Engineer: The target is a phosphohistidine phosphatase from Thermotogae. The site is a patch of helices, strands and loops that includes its C-terminal stretch.

Target sequence: MRRIFVVRHAEAEKGKKGDMQDIDRPLTDSGKTDSLSMAEIVKPFIDGPAIIISSGAKRAMQTARKFRKAIGGIKLIENGELYTGTGETIAATITATDDKYNCVIIVGHNPAIEEFMAAARCVARMATSSVAFFKVDCNSWKELDLNKFKLEFLLKPSLLRKTK

Starting minibinder, 69 residues: MTQPEKFLEKMRRKEPSLDDVYDWLMENGDLDALMLNADELSDDDILKLGRAFRRVLFGITDEEDEAMQ

Predicted starting complex, target first:
Amino acid sequence: MRRIFVVRHAEAEKGKKGDMQDIDRPLTDSGKTDSLSMAEIVKPFIDGPAIIISSGAKRAMQTARKFRKAIGGIKLIENGELYTGTGETIAATITATDDKYNCVIIVGHNPAIEEFMAAARCVARMATSSVAFFKVDCNSWKELDLNKFKLEFLLKPSLLRKTK
Amino acid sequence: MTQPEKFLEKMRRKEPSLDDVYDWLMENGDLDALMLNADELSDDDILKLGRAFRRVLFGITDEEDEAMQ
């Protein structure tokens, strides 16, 4: 079965009094730590060739780089349409992915992520750093059917804080 | 030590059994922080998830785990 990981970028710095464009807001130190921790938890569930496709926003790319670092040996590309897109943009991005990749990791933003989750019949809030893992039975990404997604787990960063 | 601290200390000392992972999940299963589809996850996937959480939360490597067993 093919595997899909939907990641909301981690905690980002708030813009200062109009000096920073939204797209340029970086991760906080806590966001960097959470990204790496979530990536390490997800790593054992990567099966076969994998690709990360991220929004071009700095906070999304920084999150994606932590995932690439933790998992190792996987490709990271940017899709700028994920910055302002909808849940349909996420679905289209997955559908257009090369079939050689068994695993697709999407790093993006709300509300698009929550729209995509709802279309996959999983209505849940996706806090920053949250990861949803789906399995889908398809022979090609072009045959993606959101009604056939099987949620395996949803992880939120507050889980990391309960044990401290 | 409190009960949560005793549970965490047990998880630090050794690789969790399937029962240990389910006990941990029961303490956190009502939390908004974690949703599991137990019908779709195998026992091996549950163990894999619990082991990953343990390593991340305590900074424990596979080598350290083997030394502790």

Analyst: All structures and binding outcomes here are computational estimates, with no measurement behind them. Each variant is compared with the baseline, the best design up to that point, and substitutions are always in the binder.

Engineer: In the binder's third helix, L49 rests against target F45 and F153, and A52 against target I41. What does L49S/A52N do?

Analyst: It is predicted to impair binding severely. No reliable pose emerges, so the new contacts are unknown. Polar side chains probably suit this hydrophobic patch poorly, though their separate effects are unclear.

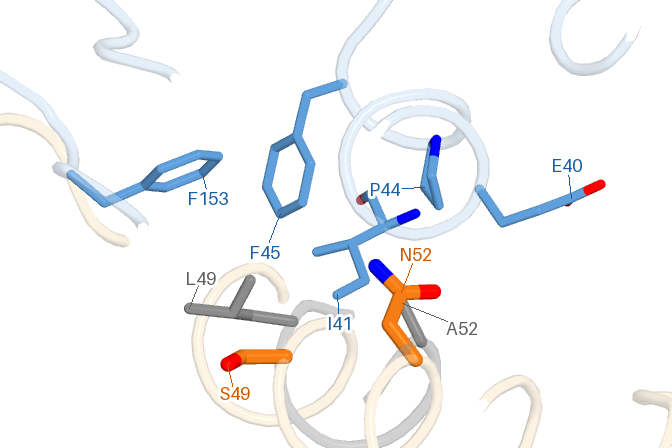
L49S/A52N laid onto the earlier pose near target I41, F45 and F153, with old side chains gray, new ones orange and target residues blue. The close-ups each come from a single predicted structure, whose polar contacts are dashed; the text counts only contacts that most of the models share.

Engineer: What about R13K/D19N? Neither original residue, in the first and second helices respectively, keeps contact with the target.

Analyst: The modelled interaction gets stronger, and this becomes the baseline. K13 and N19 make no lasting contact either, so the contacts don't explain the gain.

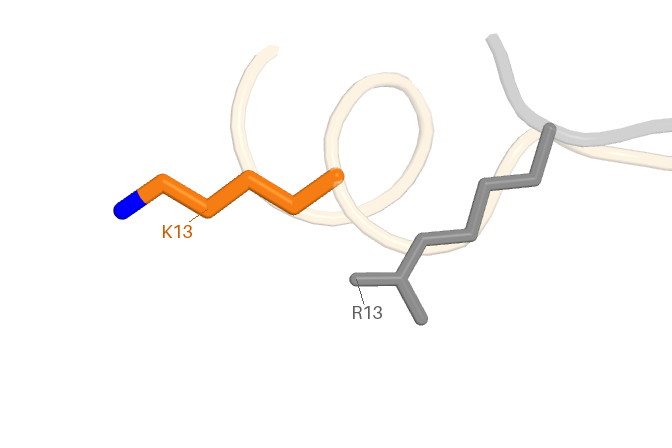
R13K, with the old binder laid onto the new pose and no target residue close enough to draw.

Engineer: Binder E40 lies against target K150, near the similarly charged target E152. Binder F53 meets target I41, L155 and L159. How does E40P/F53Y fare?

Analyst: It ranks lower. P40 loses touch with the target, and Y53 keeps I41 and L159 but loses L155. The pose shifts, with binder D30 replacing A33 as the backbone partner of target K156. Tyrosine's hydroxyl may fit badly among hydrophobic residues, or proline may distort the loop.

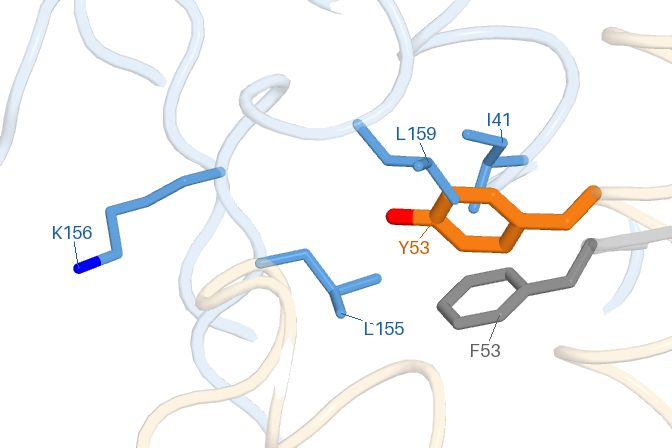
F53Y beside target I41, L155, K156 and L159.

Engineer: And K48Q/L49M? K48 lies along target P44 and F45, next to L49 on target F45 and F153.

Analyst: The calculation disfavors it, and the pose is too uncertain to interpret. Methionine is still hydrophobic, so leucine's shape may matter, but losing the lysine could also be responsible.

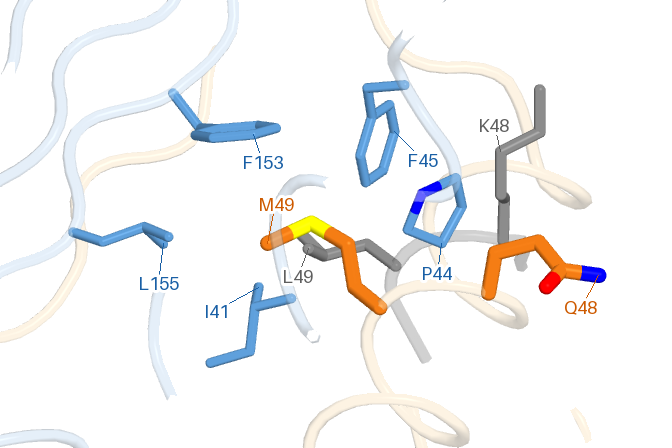
K48Q/L49M near target P44, F45 and F153.

Engineer: In the binder's loop, A33 and M35 form backbone hydrogen bonds with target K156 and L154, respectively. A33 also touches target S158 and L159, and M35 leans on L154. What happens with A33V/M35N?

Analyst: It is predicted to diminish binding. V33 keeps its hydrogen bond and sits against K156 and L159, while N35 touches L154 without the backbone bond. Poorer pairing with the target strand may outweigh a new salt bridge between binder R55 and target E40.

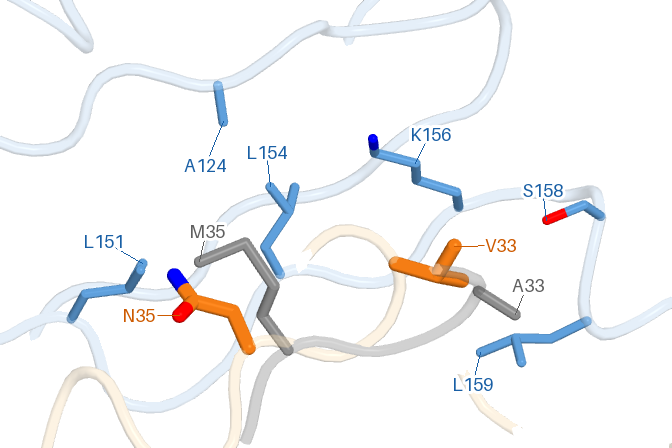
A33V/M35N beside target L154, K156, S158 and L159.

Engineer: Take L41N/L49F. Binder L41 contacts target E152, and L49 has its aromatic partners, target F45 and F153.

Analyst: That ranks far lower, with no dependable pose. Phenylalanine might crowd the patch, and asparagine might remove hydrophobic support from the loop.

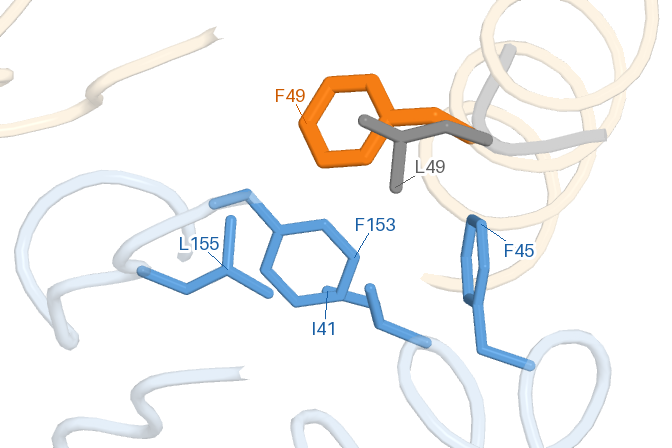
L49F near target I41, F45, F153 and L155.

Engineer: D20 and L25, in the second helix, have no stable target contacts. What comes of D20I/L25M?

Analyst: It is predicted to improve binding greatly, and joins R13K/D19N in the baseline. I20 makes no steady contact, but M25 reaches target L159. Binder W24 gains target L160 and R161, and binder N28 gains target K162, while binder N37 loses its hydrogen bonds to target L151 and E152. Closer packing against the target's C-terminal stretch plausibly explains the gain, though neither substitution can be credited alone.

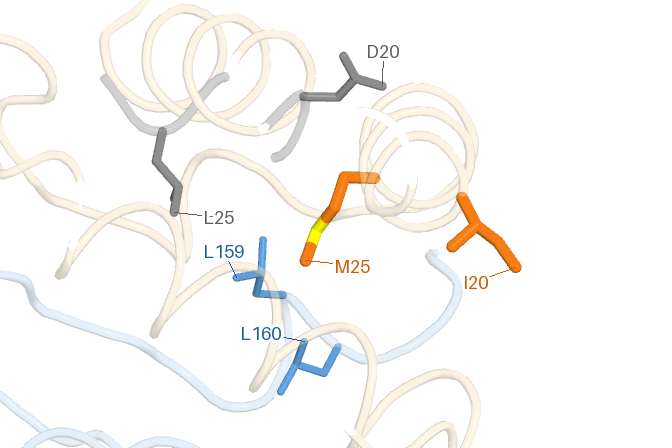
D20I/L25M near target L159 and L160, with the old binder laid onto the new pose.

Engineer: A33 now nestles against target K156 and L159, and L34 also touches L159. How about A33K/L34F?

Analyst: The modelled interaction gets weaker. K33 retains alanine's contacts and F34 adds target L155, but binder D30 loses its hydrogen bond and packing with target S158. The extra bulk may unsettle the loop, and a lysine beside K156 could bring charge repulsion.

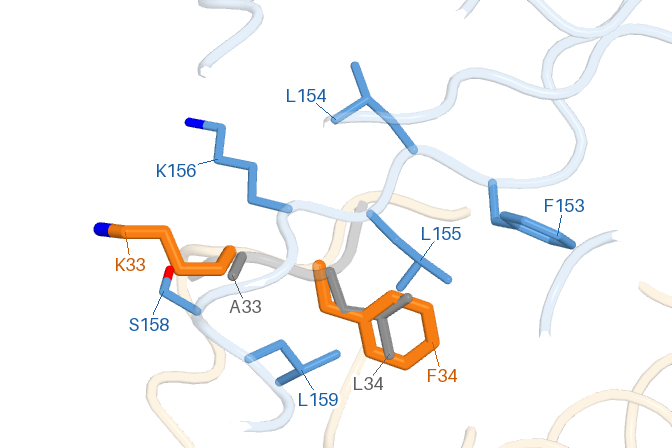
A33K/L34F beside target L155, K156, S158 and L159.

Engineer: L31 only grazes target L159, while K48 lies over target P44 and F45. What does L31Y/K48F give?

Analyst: It is disfavored by the calculation. Y31 has no persistent contact, and F48 touches the same residues as the lysine did. The rings gain no new partners, but the contacts leave the cause unclear.

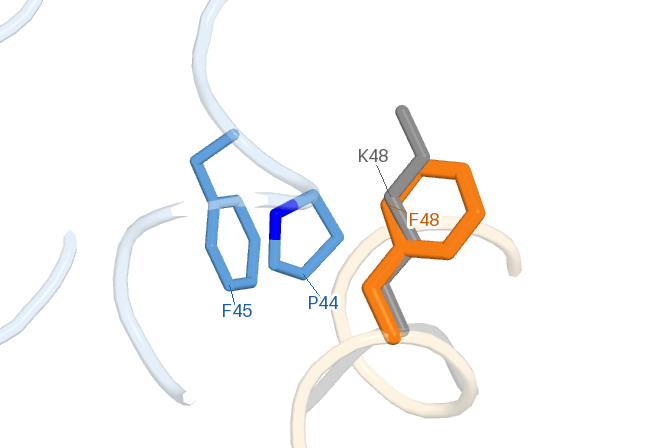
K48F beside target P44 and F45.

Engineer: Consider M35Q/L36M. In this baseline M35 rests on target L151 and L154, and L36 on target F153.

Analyst: Predicted binding is about the same, so the baseline stays. Q35 gives up the packing but keeps the backbone bond to L154, and M36 still meets F153. This suggests that the backbone matters more than the side chain at position 35.

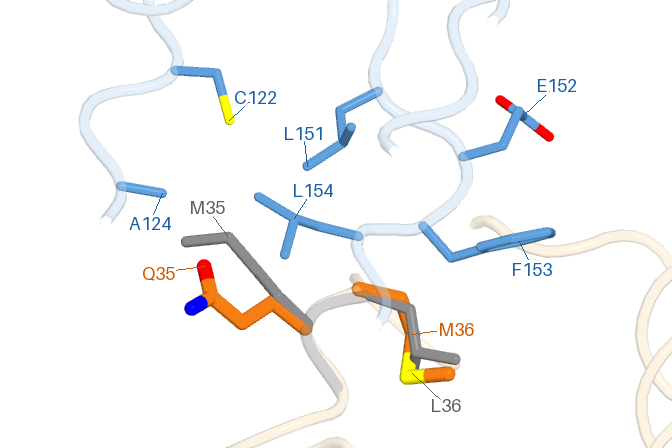
M35Q/L36M near target L151, F153 and L154.

Engineer: What about L31V/L49F, changing the leucine that brushes target L159 and the one against target F45 and F153?

Analyst: It is predicted to impair binding. V31 still only brushes L159, while F49 keeps both partners and adds target I41. Both variants containing L49F lose ground, which hints that the larger ring fits poorly, although neither isolates it.

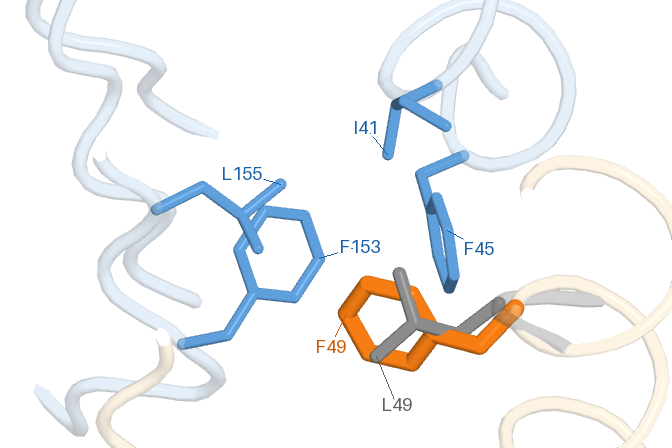
L49F among target I41, F45, F153 and L155.

Engineer: And A33G/M35E? Besides their backbone bonds, A33 touches target K156 and L159, and M35 touches target L151 and L154.

Analyst: It ranks about level and isn't carried forward. Both backbone bonds survive. G33 loses alanine's packing, while E35 stays against L154 and forms a salt bridge with K156. These effects may cancel, or each may be small.

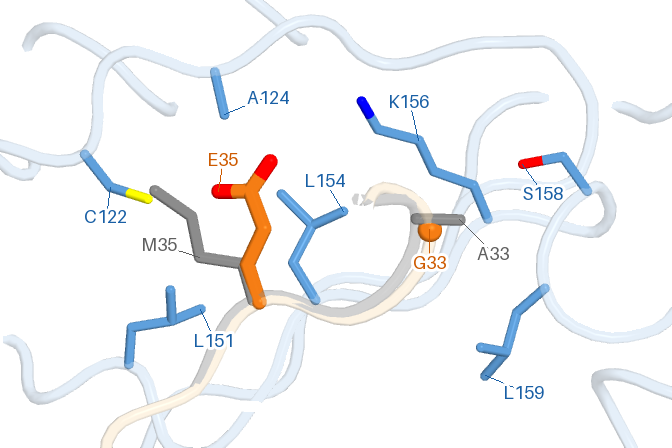
A33G/M35E near target L151, L154, K156 and L159.

Engineer: W24 spans target L160, R161 and K162, and F53 now contacts target I41, L155, L159 and L160. How does W24D/F53Y do?

Analyst: The modelled interaction weakens. D24 has no sustained contact, Y53 keeps only L159 and L160, and binder N28 loses its backbone bond to target T163. A short, charged aspartate probably cannot replace tryptophan's broad surface, and the tyrosine may add to the cost.

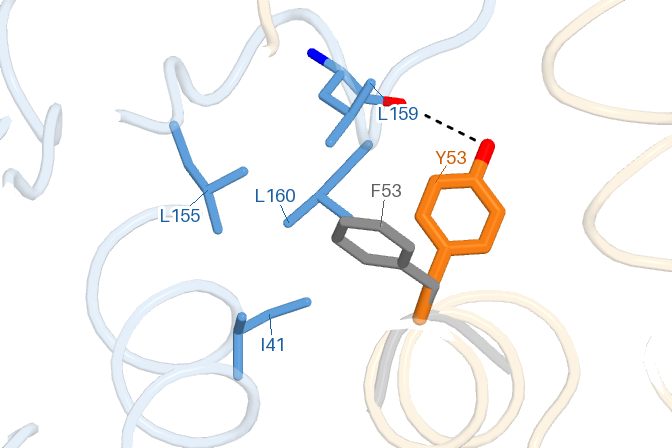
F53Y beside target I41, L155, L159 and L160.

Engineer: D30 touches and hydrogen-bonds to target S158, and M35 sits on target L151 and L154. What is the result of D30E/M35Q?

Analyst: The calculation has no clear preference, and the baseline stands. E30 preserves both interactions with S158, and Q35 again keeps just the backbone bond. A longer acidic side chain apparently serves as well at position 30.

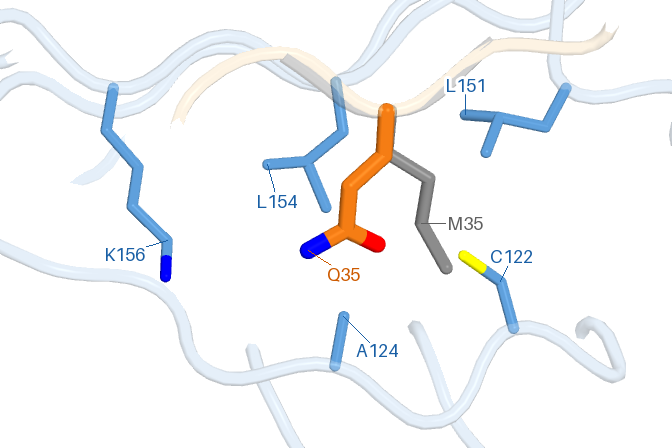
M35Q near target L151, L154 and K156.

Engineer: How about N28Y/F53M? N28 lies against target K162 and bonds to the backbone of target T163. F53 sits among target I41, L155, L159 and L160.

Analyst: Predicted binding hardly changes, so neither substitution is kept. Y28 retains asparagine's contacts, while M53 touches only L160. The binder's loop gains contacts with target A124, K150 and L155, which may compensate. In this pairing, a ring at position 53 seems dispensable.

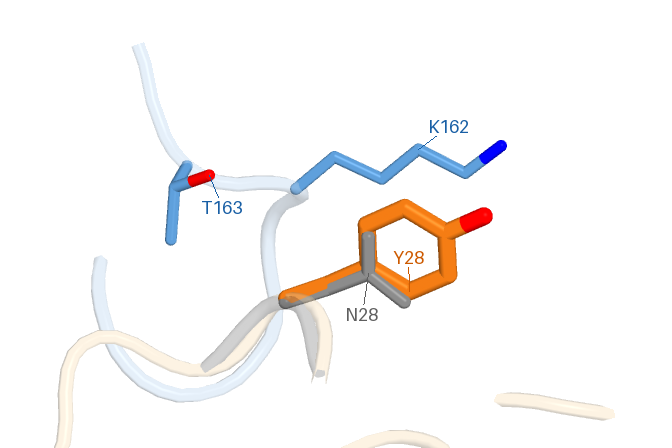
N28Y beside target K162 and T163.

Engineer: What follows from D30Q/A33I, given D30's hydrogen bond to target S158 and A33's backbone bond to target K156?

Analyst: It is predicted to diminish binding. Both bonds disappear, with Q30 touching target T163 instead and I33 lying against target K156, S158 and L159. A bulky, branched residue may hinder backbone pairing here, though the lost S158 bond could matter too.

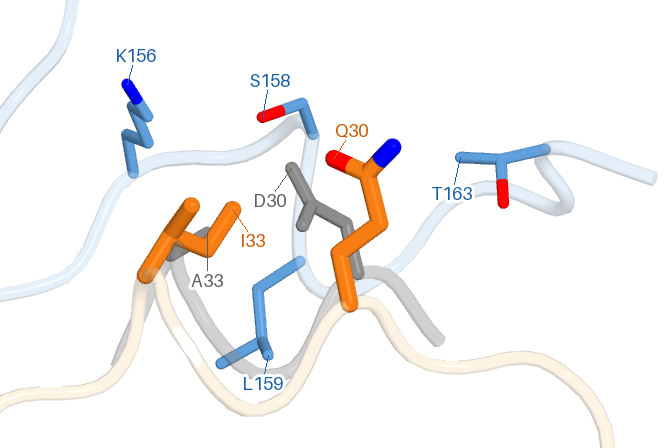
D30Q/A33I near target K156, S158, L159 and T163.

Engineer: Binder D45 touches target F45 and forms a salt bridge with target K135, close to the negative target E152. A33 rests on target K156 and L159. What does A33G/D45E do?

Analyst: The modelled interaction is essentially unchanged, as is the baseline. G33 keeps the backbone bond, and E45 keeps the salt bridge, still near E152. Both lose their packing, and binder K48 leaves target P44, so the retained polar interactions may be what counts at 33 and 45.

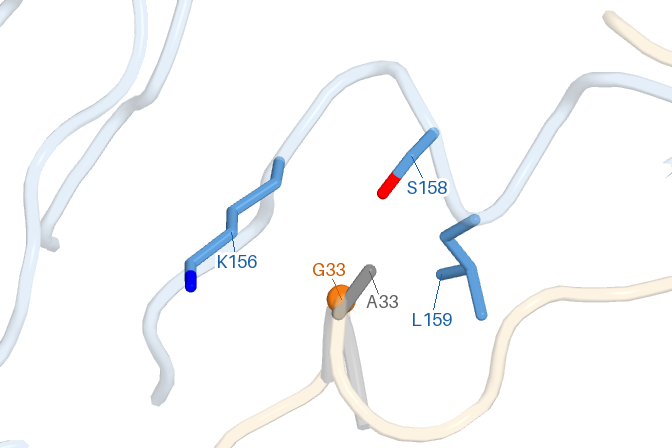
A33G beside target K156, S158 and L159.

Engineer: And K48S/L49V, where K48 covers target P44 and F45, and L49 meets target F45 and F153?

Analyst: The calculation strongly disfavors it. S48 retains only F45. V49 still touches both aromatic residues, and binder L34 gains target L155. The shorter side chains probably fill the patch less well, although the contacts alone hardly explain so large a drop.

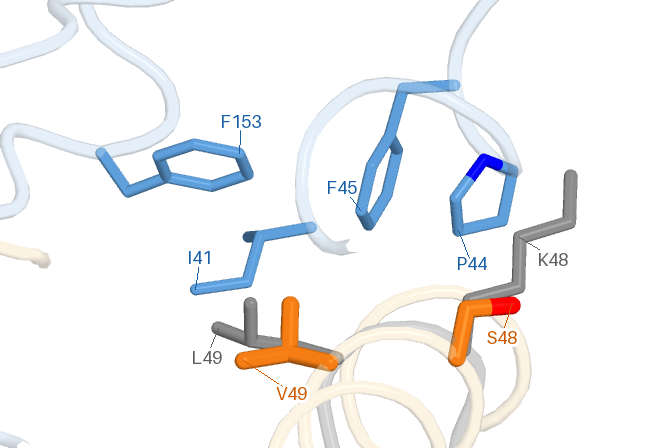
K48S/L49V near target P44, F45 and F153.

Engineer: Which design comes out best overall?

Analyst: The one carrying R13K/D19N/D20I/L25M. It ranks far higher than the start, and its interface is predicted with confidence.

Its sequence is: MTQPEKFLEKMRKKEPSLNIVYDWMMENGDLDALMLNADELSDDDILKLGRAFRRVLFGITDEEDEAMQ

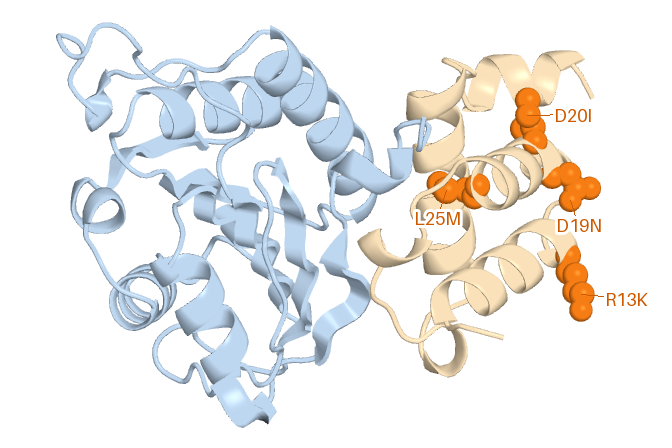
The whole final complex, with the target pale blue, the binder pale orange and side chains that differ from the start as orange spheres.

Engineer: So what does this target want from a binder?

Analyst: The predictions favor three regions of contact, though paired substitutions make the preference at any single position an inference.

First, the binder's third helix lays L49, A52, F53, V56 and L57 over the hydrophobic surface of target I41, F45, F153, L155, L159 and L160. Lysine at 48 and leucine at 49 look worth keeping, since every variant changing either ranks lower. Position 53 seems to accept phenylalanine or methionine, whereas both tyrosine variants are disfavored. Alongside, an acidic residue at 45 pairs with target K135, and binder R55 with target E40.

Second, the binder's loop pairs its backbone at 33 and 35 with target K156 and L154. The predictions favor alanine or glycine at 33 and an acidic residue at 30 for target S158. Position 35 tolerates methionine, glutamine or glutamate, all of which preserve the pairing.

Third, the second helix covers target L159 through K162 with the large hydrophobic W24 and M25, while the backbone at 28 bonds to target T163. The largest predicted gain accompanies added packing here.

The calculations argue against small or polar replacements on the third helix's hydrophobic face, a ring at 49, bulk at 33, asparagine at 35 and aspartate in place of W24.